Student: The target is a bacterial glyoxalase.

Target sequence: MQIDHVQLSGPPGCEDAMRTFWESIGFFEIPKPEPLISRGGCWLRSDRAEIHIGIEDPFAPARRAHPGFVVPNLDQIADMLVGQDCELLWDEAWPGRRRFYTTDPYGNRLEFLSERP

Starting minibinder sequence: SRREEIKRQLRELIREHEELMRKGITEDDLRMISAKLAYILLDFGYREDMQSFHFRFKKLKTIKAKAEFQYNFIKAMLKKV

Computed backbone of the complex, before any changes:
Amino acid sequence: MQIDHVQLSGPPGCEDAMRTFWESIGFFEIPKPEPLISRGGCWLRSDRAEIHIGIEDPFAPARRAHPGFVVPNLDQIADMLVGQDCELLWDEAWPGRRRFYTTDPYGNRLEFLSERP
Amino acid sequence: SRREEIKRQLRELIREHEELMRKGITEDDLRMISAKLAYILLDFGYREDMQSFHFRFKKLKTIKAKAEFQYNFIKAMLKKV
Repeated sequence: MQIDHVQLSGPPGCEDAMRTFWESIGFFEIPKPEPLISRGGCWLRSDRAEIHIGIEDPFAPARRAHPGFVVPNLDQIADMLVGQDCELLWDEAWPGRRRFYTTDPYGNRLEFLSERP
Repeated sequence: SRREEIKRQLRELIREHEELMRKGITEDDLRMISAKLAYILLDFGYREDMQSFHFRFKKLKTIKAKAEFQYNFIKAMLKKV
């Protein structure tokens, strides 16, 4: 069993801001299957991760639920996000593993981590 | 073979791009072709090529320039793979 994708949500009209955000950190938009295009949103993929942005109306981000992404270039990702005025919350409580939390443009919580020790 | 499969998908994408250009290619058409290109290149391990495409494509200002660059990029990829 492996994760195929993670579903995140945004309000109606979020697609351009979401594309800009995820493409800035190494994702690219990919096609949705034809029957799903009318639902709105967008799909994005990196080399090993896939995110589906769905439309919710009304939208509110989850308080704690979030995806975690292992990245080989954690400091580079952090610098890119800081350069976009994203706030990062670094956490060092996990021995031997660096990680930080941030939010996407609509407040969805995200976690980025170094490799497991 | 994986090489023959990526070539088949790139040829089909080239034909689709040519048809769209004949009909008057739009910004939405360009985004759709870019997404299909990303799916092909990521699935076959050409992430760096897709990054190079994206960086250059986003700097172009007109539909005509975007269409010419995208078309020529896909043709170059077909020769490379």

Tutor: All structures and binding effects discussed here are inferred by computation, not observed in experiments.

Student: The first design carries L42I. The binder's L42, on helix 2, rests against the target's F28 and R45. How does its isomer fare?

Tutor: It scores below the starting design, so leucine stays. I42 still meets the target's F28 but no longer reaches R45. Isoleucine branches closer to the backbone than leucine, which probably puts the same bulk in a less useful place.

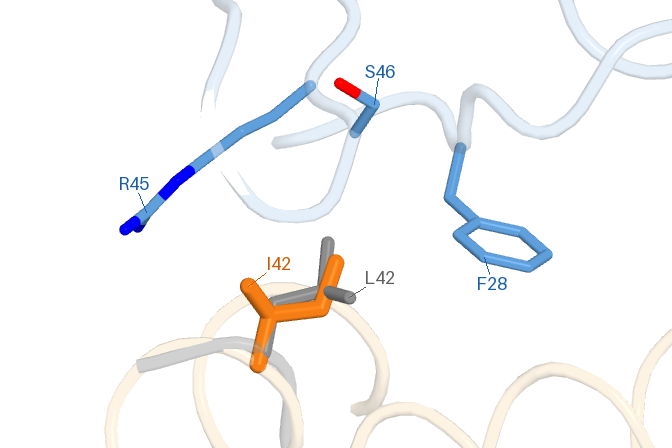
L42I is shown near the target's F28, R45 and S46, with the old side chain gray, the new one orange and target residues blue. Here and below, any dashes link polar atoms that lie close in one sampled model; the discussion ignores those that don't recur across predictions.

Student: On helix 3, the binder's R47 hydrogen-bonds to the backbone of the target's G26 and lies against its D47. What does R47M do?

Tutor: Predicted binding is improved, and this becomes the running best. M47 gives up the hydrogen bond but fits against the target's G26, F28 and D47. A flexible, nonpolar chain beside the F28 ring plausibly more than repays the lost bond.

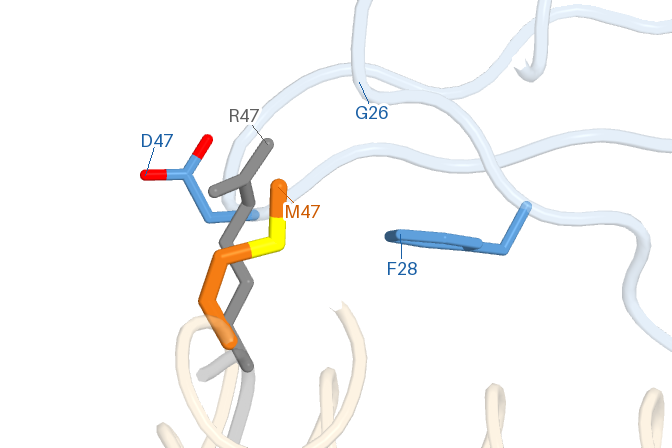
R47M is shown with the target's G26, F28 and D47.

Student: With M47 in place, the binder's L42 touches the target's F28, R45 and S46. What happens with L42F?

Tutor: The design scores far below the running best and is dropped. The calculation finds no reliable placement for the binder, so there are no new contacts to read. A rigid aromatic ring may be too large for the space leucine occupies.

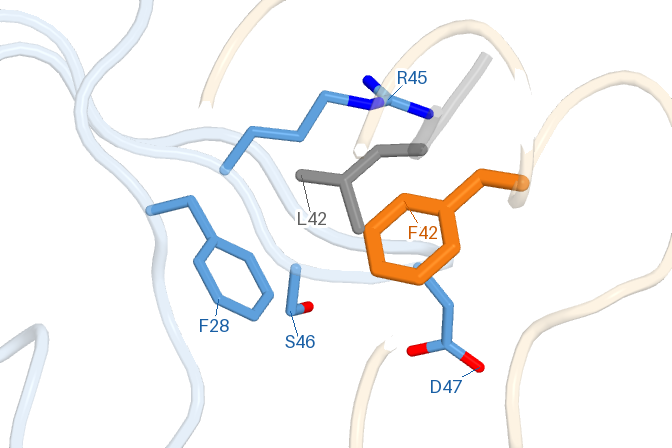
L42F is shown with the target's F28, R45, S46 and D47.

Student: Consider K36I together with H54M. The binder's K36 only grazes the target's P31, while H54 sits against the target's E23 and F28.

Tutor: The pair underperforms in silico, and neither is kept. I36 remains marginal to P31, and M54 keeps F28 but loses E23. Elsewhere, the binder's K58 gains a salt bridge to E23, while its D43 loses one to the target's R45. That exchange may be unfavorable, but neither mutation can be singled out.

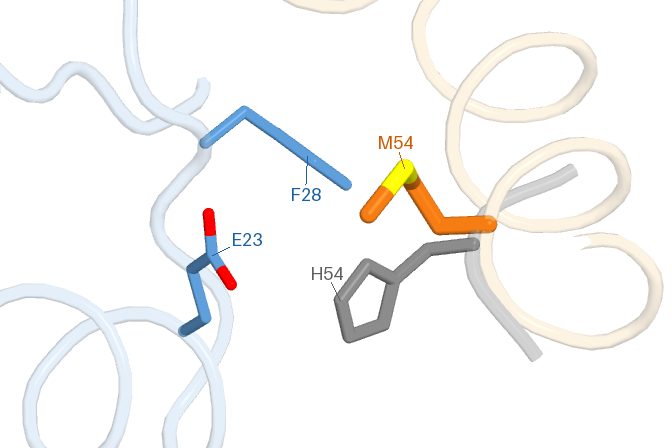
H54M is shown with the target's E23 and F28.

Student: What about K36E with A38T? Both binder residues make only light contact, K36 with the target's P31, and A38 with its F28, E29 and I30.

Tutor: Together they are predicted to be very damaging, and both are discarded. No dependable bound arrangement emerges. Threonine might crowd a close approach to the target's loop, or the charge reversal might be unwelcome near an acidic surface. This design cannot separate the two.

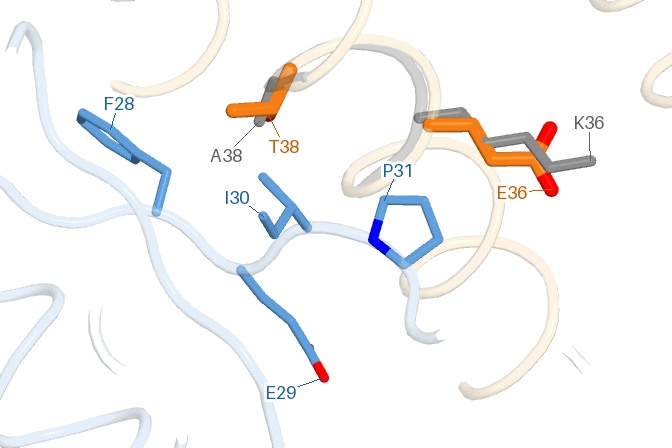
A38T and K36E are shown with the target's F28, E29, I30 and P31.

Student: Another design combines R31W and Y39R. The binder's R31 forms a salt bridge with the target's E29 and touches its like-charged R19. The binder's Y39 lies over the target's I30 and P31.

Tutor: The calculation strongly disfavors this combination, so the running best stands. How the binder would sit becomes uncertain. Tryptophan removes the possible repulsion from R19, but it cannot form the salt bridge and adds considerable bulk. That could be costly, though Y39R may also contribute.

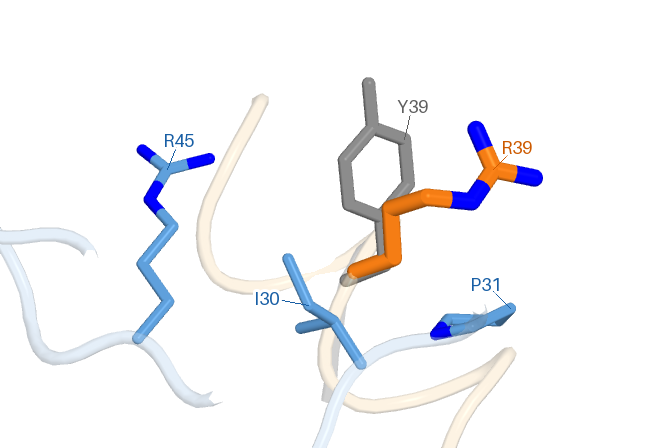
Y39R is shown with the target's I30, P31 and R45.

Student: Back at the binder's L42, which contacts the target's F28, R45 and S46, how does L42V compare?

Tutor: Predicted binding is reduced, and leucine is retained. Of those target residues, V42 reaches only R45. Valine is shorter and, like isoleucine, branches near the backbone, so it probably fills the site less well.

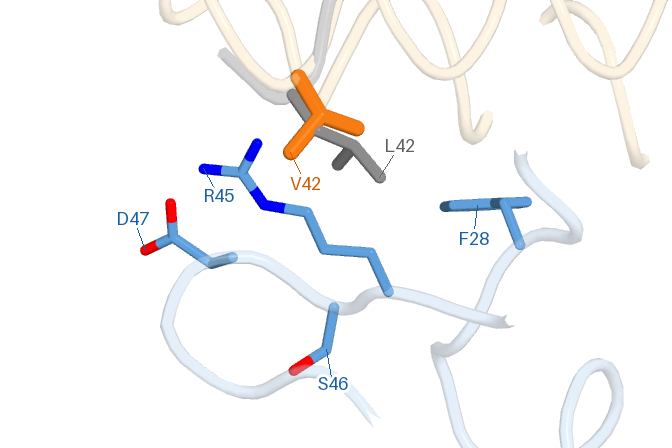
L42V is shown with the target's F28, R45, S46 and D47.

Student: Suppose L42K comes with M47I. The binder's L42 meets the target's F28, R45 and S46, and M47 meets the target's G26, F28 and D47.

Tutor: That design underperforms by a wide margin in silico and is set aside. It yields no trustworthy complex. Lysine would bring a positive charge near R45 and into leucine's nonpolar space, a plausible penalty, but its effect is entangled with the shape change at binder position 47.

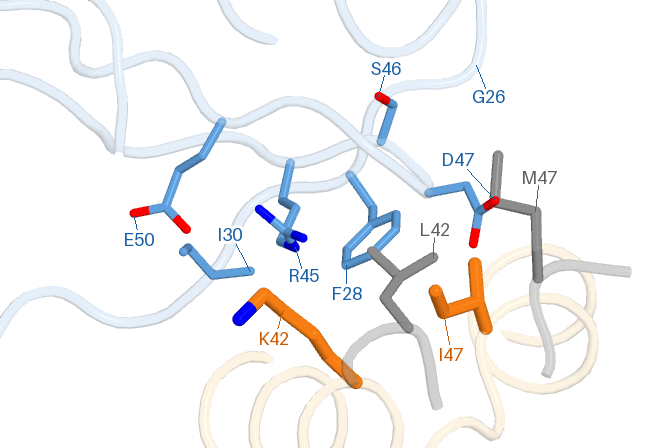
L42K and M47I are shown with the target's G26, F28, I30, R45, S46, D47 and E50.

Student: The binder's A35, on helix 2, nestles against the target's E29, I30 and P31. What is the effect of A35I?

Tutor: Predicted binding is sharply reduced, so alanine remains. The binder no longer has a well-defined position on the target. Alanine's methyl group probably lets the helix lie close to this loop, whereas isoleucine would hold them apart.

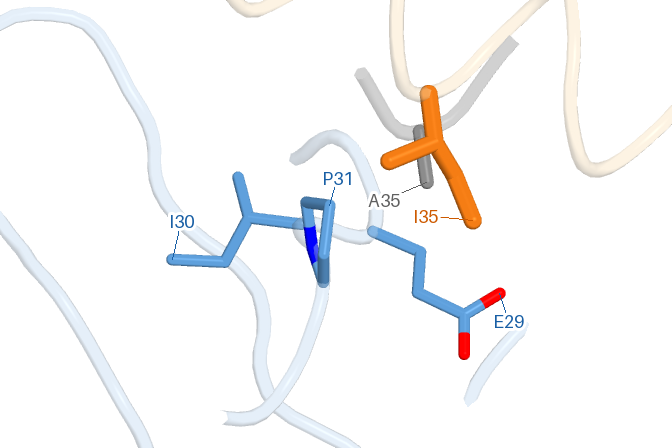
A35I is shown with the target's E29, I30 and P31.

Student: And Y39K? The binder's tyrosine, also on helix 2, covers the target's I30 and P31.

Tutor: This design scores above the running best and replaces it, carrying both K39 and M47 forward. K39 still touches I30 and P31, presumably through its hydrocarbon stem, although its charge lies near the target's R45. The binder's L42 gains a backbone hydrogen bond to R45 and loses contact with the target's F28. The slimmer side chain may let the helix settle differently. This also cautions against blaming the earlier R31W and Y39R result on positive charge at position 39 alone.

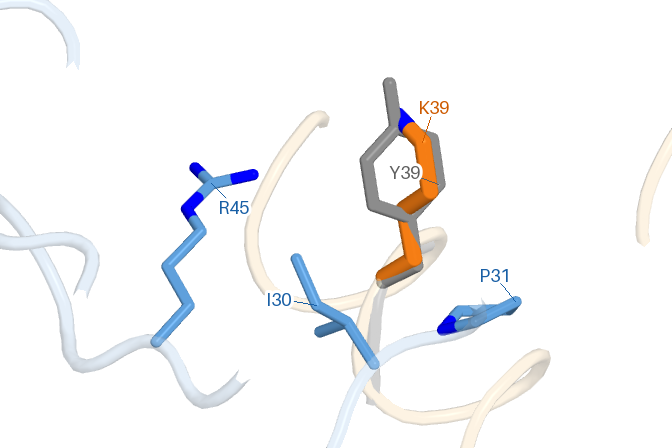
Y39K is shown with the target's I30, P31 and R45.

Student: On helix 3, the binder's M50 leans on the target's F28. How does M50D turn out?

Tutor: It is predicted to be highly damaging, and methionine is kept. The calculation cannot place this variant with confidence. Aspartate is short and charged, so it would likely lose the nonpolar contact and pay a price for shedding water beside the ring.

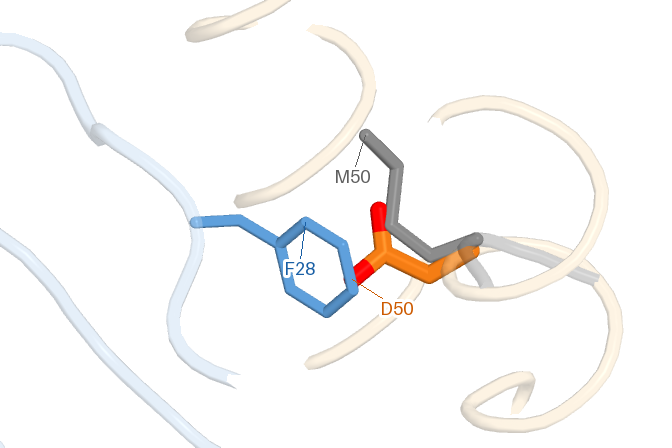
M50D is shown near the target's F28, with the variant laid onto the earlier design's pose.

Student: In the running best, the binder's K36 rests on the target's P31. What does K36R change?

Tutor: Predicted binding is essentially unchanged, and the running best keeps K36. R36 touches P31 as lysine does, suggesting that either long, positive side chain can serve here.

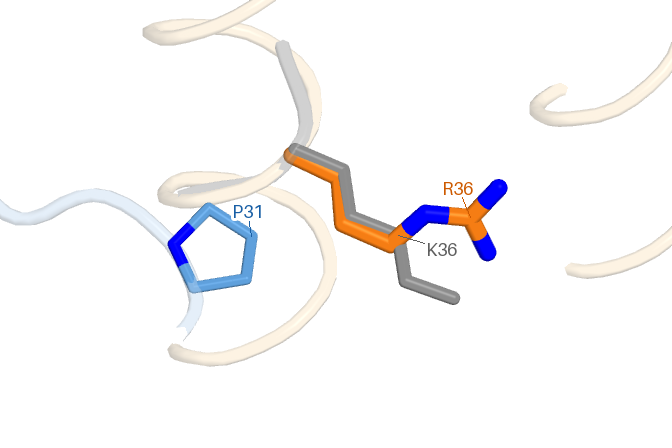
K36R is shown with the target's P31.

Student: The binder's D43, on helix 2, makes a salt bridge with the target's R45. What about D43E?

Tutor: It scores far below the running best, so aspartate stays. E43 only brushes R45, and the backbone hydrogen bond from the binder's L42 to that arginine disappears too. The charge is the same, so the extra methylene probably upsets the geometry that supports both interactions.

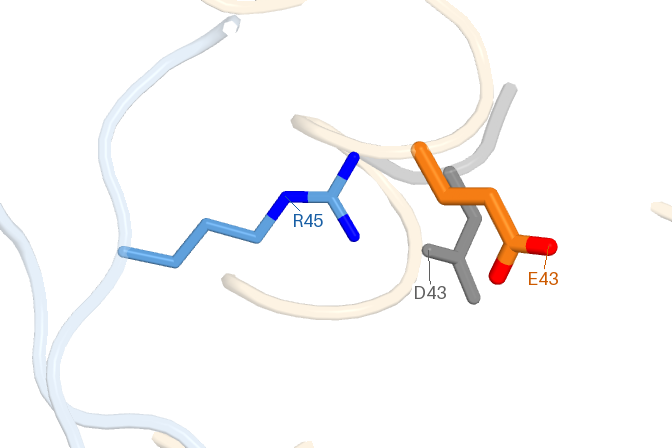
D43E is shown with the target's R45.

Student: L42V now appears in the design containing K39. Here the binder's L42 touches the target's R45 and S46 and has that backbone hydrogen bond to R45. What is the result?

Tutor: The mutation is heavily disfavored by the calculation and is not adopted. V42 still touches R45, but both the S46 contact and the hydrogen bond are gone. The penalty is larger than before, perhaps because there is now a hydrogen bond to lose. A side chain can influence a backbone interaction by setting how the helix sits.

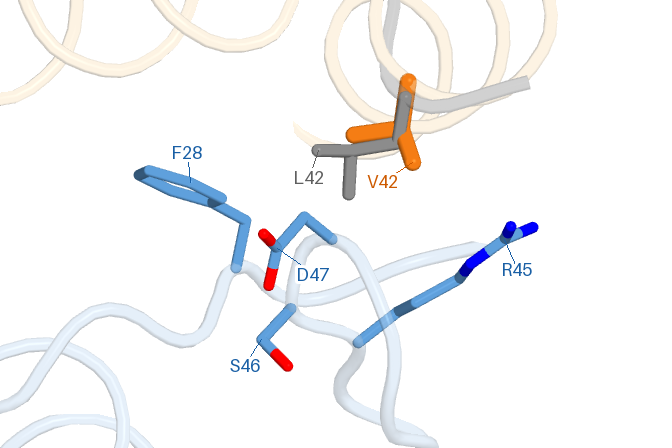
L42V is shown with the target's F28, R45, S46 and D47.

Student: The binder's A38 just skims the target's F28, E29 and I30. How does A38R fare?

Tutor: It underperforms badly in silico, so alanine is retained. No convincing binding mode appears. Arginine probably finds no room between helix and loop, so light contact need not mean spare space.

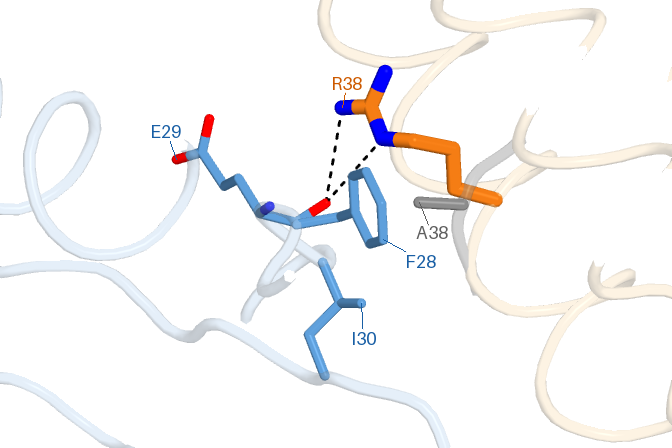
A38R is shown with the target's F28, E29 and I30.

Student: What if K39S accompanies L42V? The binder's K39 lies on the target's I30 and P31, near the like charge of R45, while L42 engages the target's R45 and S46.

Tutor: Predicted binding is reduced, though less severely than with L42V alone, and neither mutation is carried forward. S39 touches only I30, and V42 only R45, without the hydrogen bond. Serine may soften the loss by removing a positive charge near R45, but it is not assessed by itself.

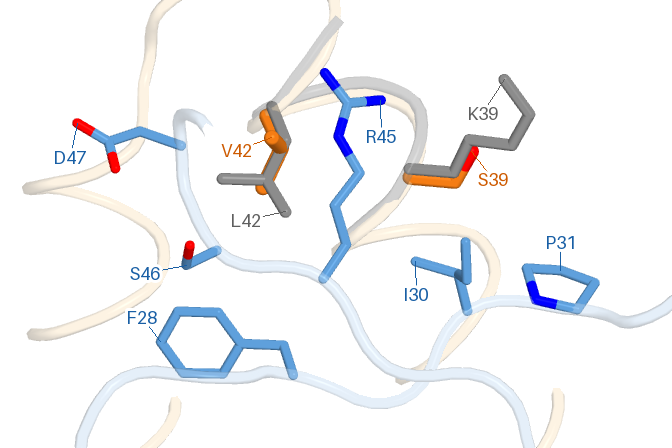
L42V and K39S are shown with the target's F28, I30, P31, R45, S46 and D47.

Student: What does A35L do, given that the binder's alanine sits against the target's E29, I30 and P31?

Tutor: It is predicted to be very damaging and is dropped. L35 touches the same residues, but the interface shifts. The binder's K39 loses the target's I30, and L42 trades its contact and hydrogen bond with the target's R45 for contact with F28. The binder's M47 and Q51 newly reach the target's R45 and D47, respectively. The added bulk probably displaces the helix.

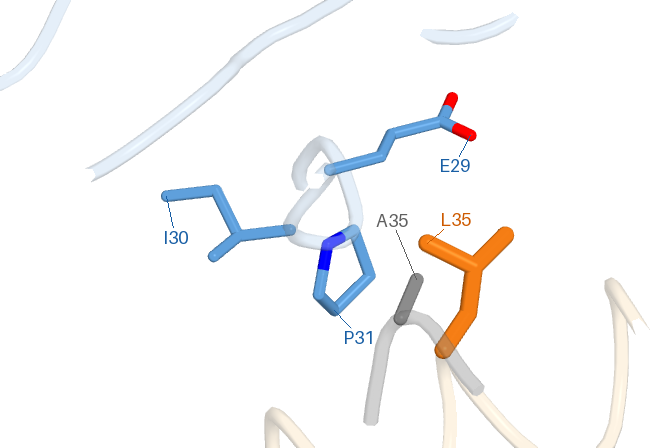
A35L is shown with the target's E29, I30 and P31.

Student: Consider M47Y with S52N. The binder's M47 now touches the target's F28 and D47, while its S52 has no consistent contact with the target.

Tutor: The pair outperforms the running best in silico, and both mutations are kept. Y47 lies against the target's F28, S46 and D47 and hydrogen-bonds to the G26 backbone. Tyrosine plausibly combines methionine's nonpolar contact with the bond arginine made. N52 also lacks consistent contact, but its contribution cannot be excluded.

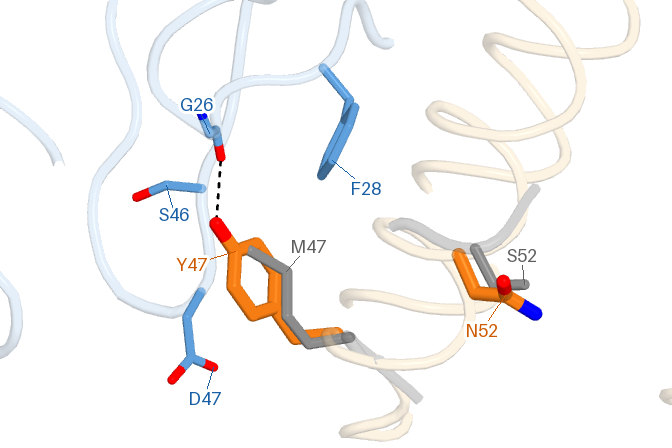
M47Y and S52N are shown with the target's G26, F28, S46 and D47.

Student: Which design is best overall?

Tutor: That last one, which differs from the start by Y39K, R47Y and S52N. It scores far above the starting design, and its interface is predicted with confidence.

Final sequence: SRREEIKRQLRELIREHEELMRKGITEDDLRMISAKLAKILLDFGYYEDMQNFHFRFKKLKTIKAKAEFQYNFIKAMLKKV

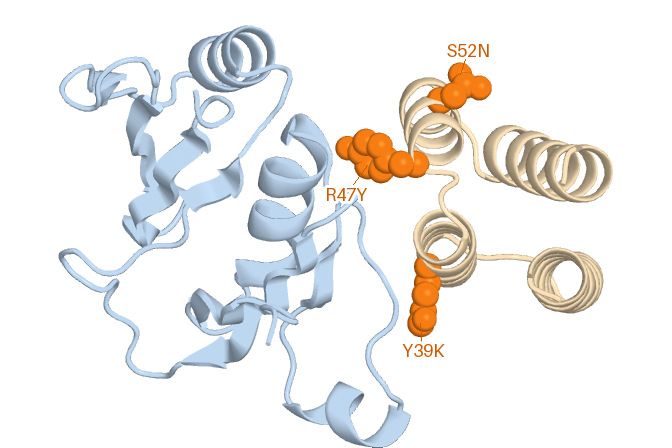
The final complex is shown with the target pale blue, the binder pale orange and the side chains that differ from the start as orange spheres.

Student: What does this target want from a binder?

Tutor: The predictions favor helix 2 lying close to the target's E29, I30 and P31, with small alanines at binder positions 35 and 38, lysine at 39, and lysine or arginine at 36. The binder's R31 pairs with the target's E29, though its value is never isolated. Beside the target's R45, they favor leucine at binder position 42 and aspartate at 43, where even close relatives score lower.

On helix 3, they favor covering the target's F28 with the binder's Y47, M50, Q51 and H54. Position 47 seems to suit a ring that can also hydrogen-bond, and 50 a nonpolar chain. They argue against bulk at 35 or 38, early branching or an aromatic ring at 42, a longer acid at 43, and a short, negative side chain at 50.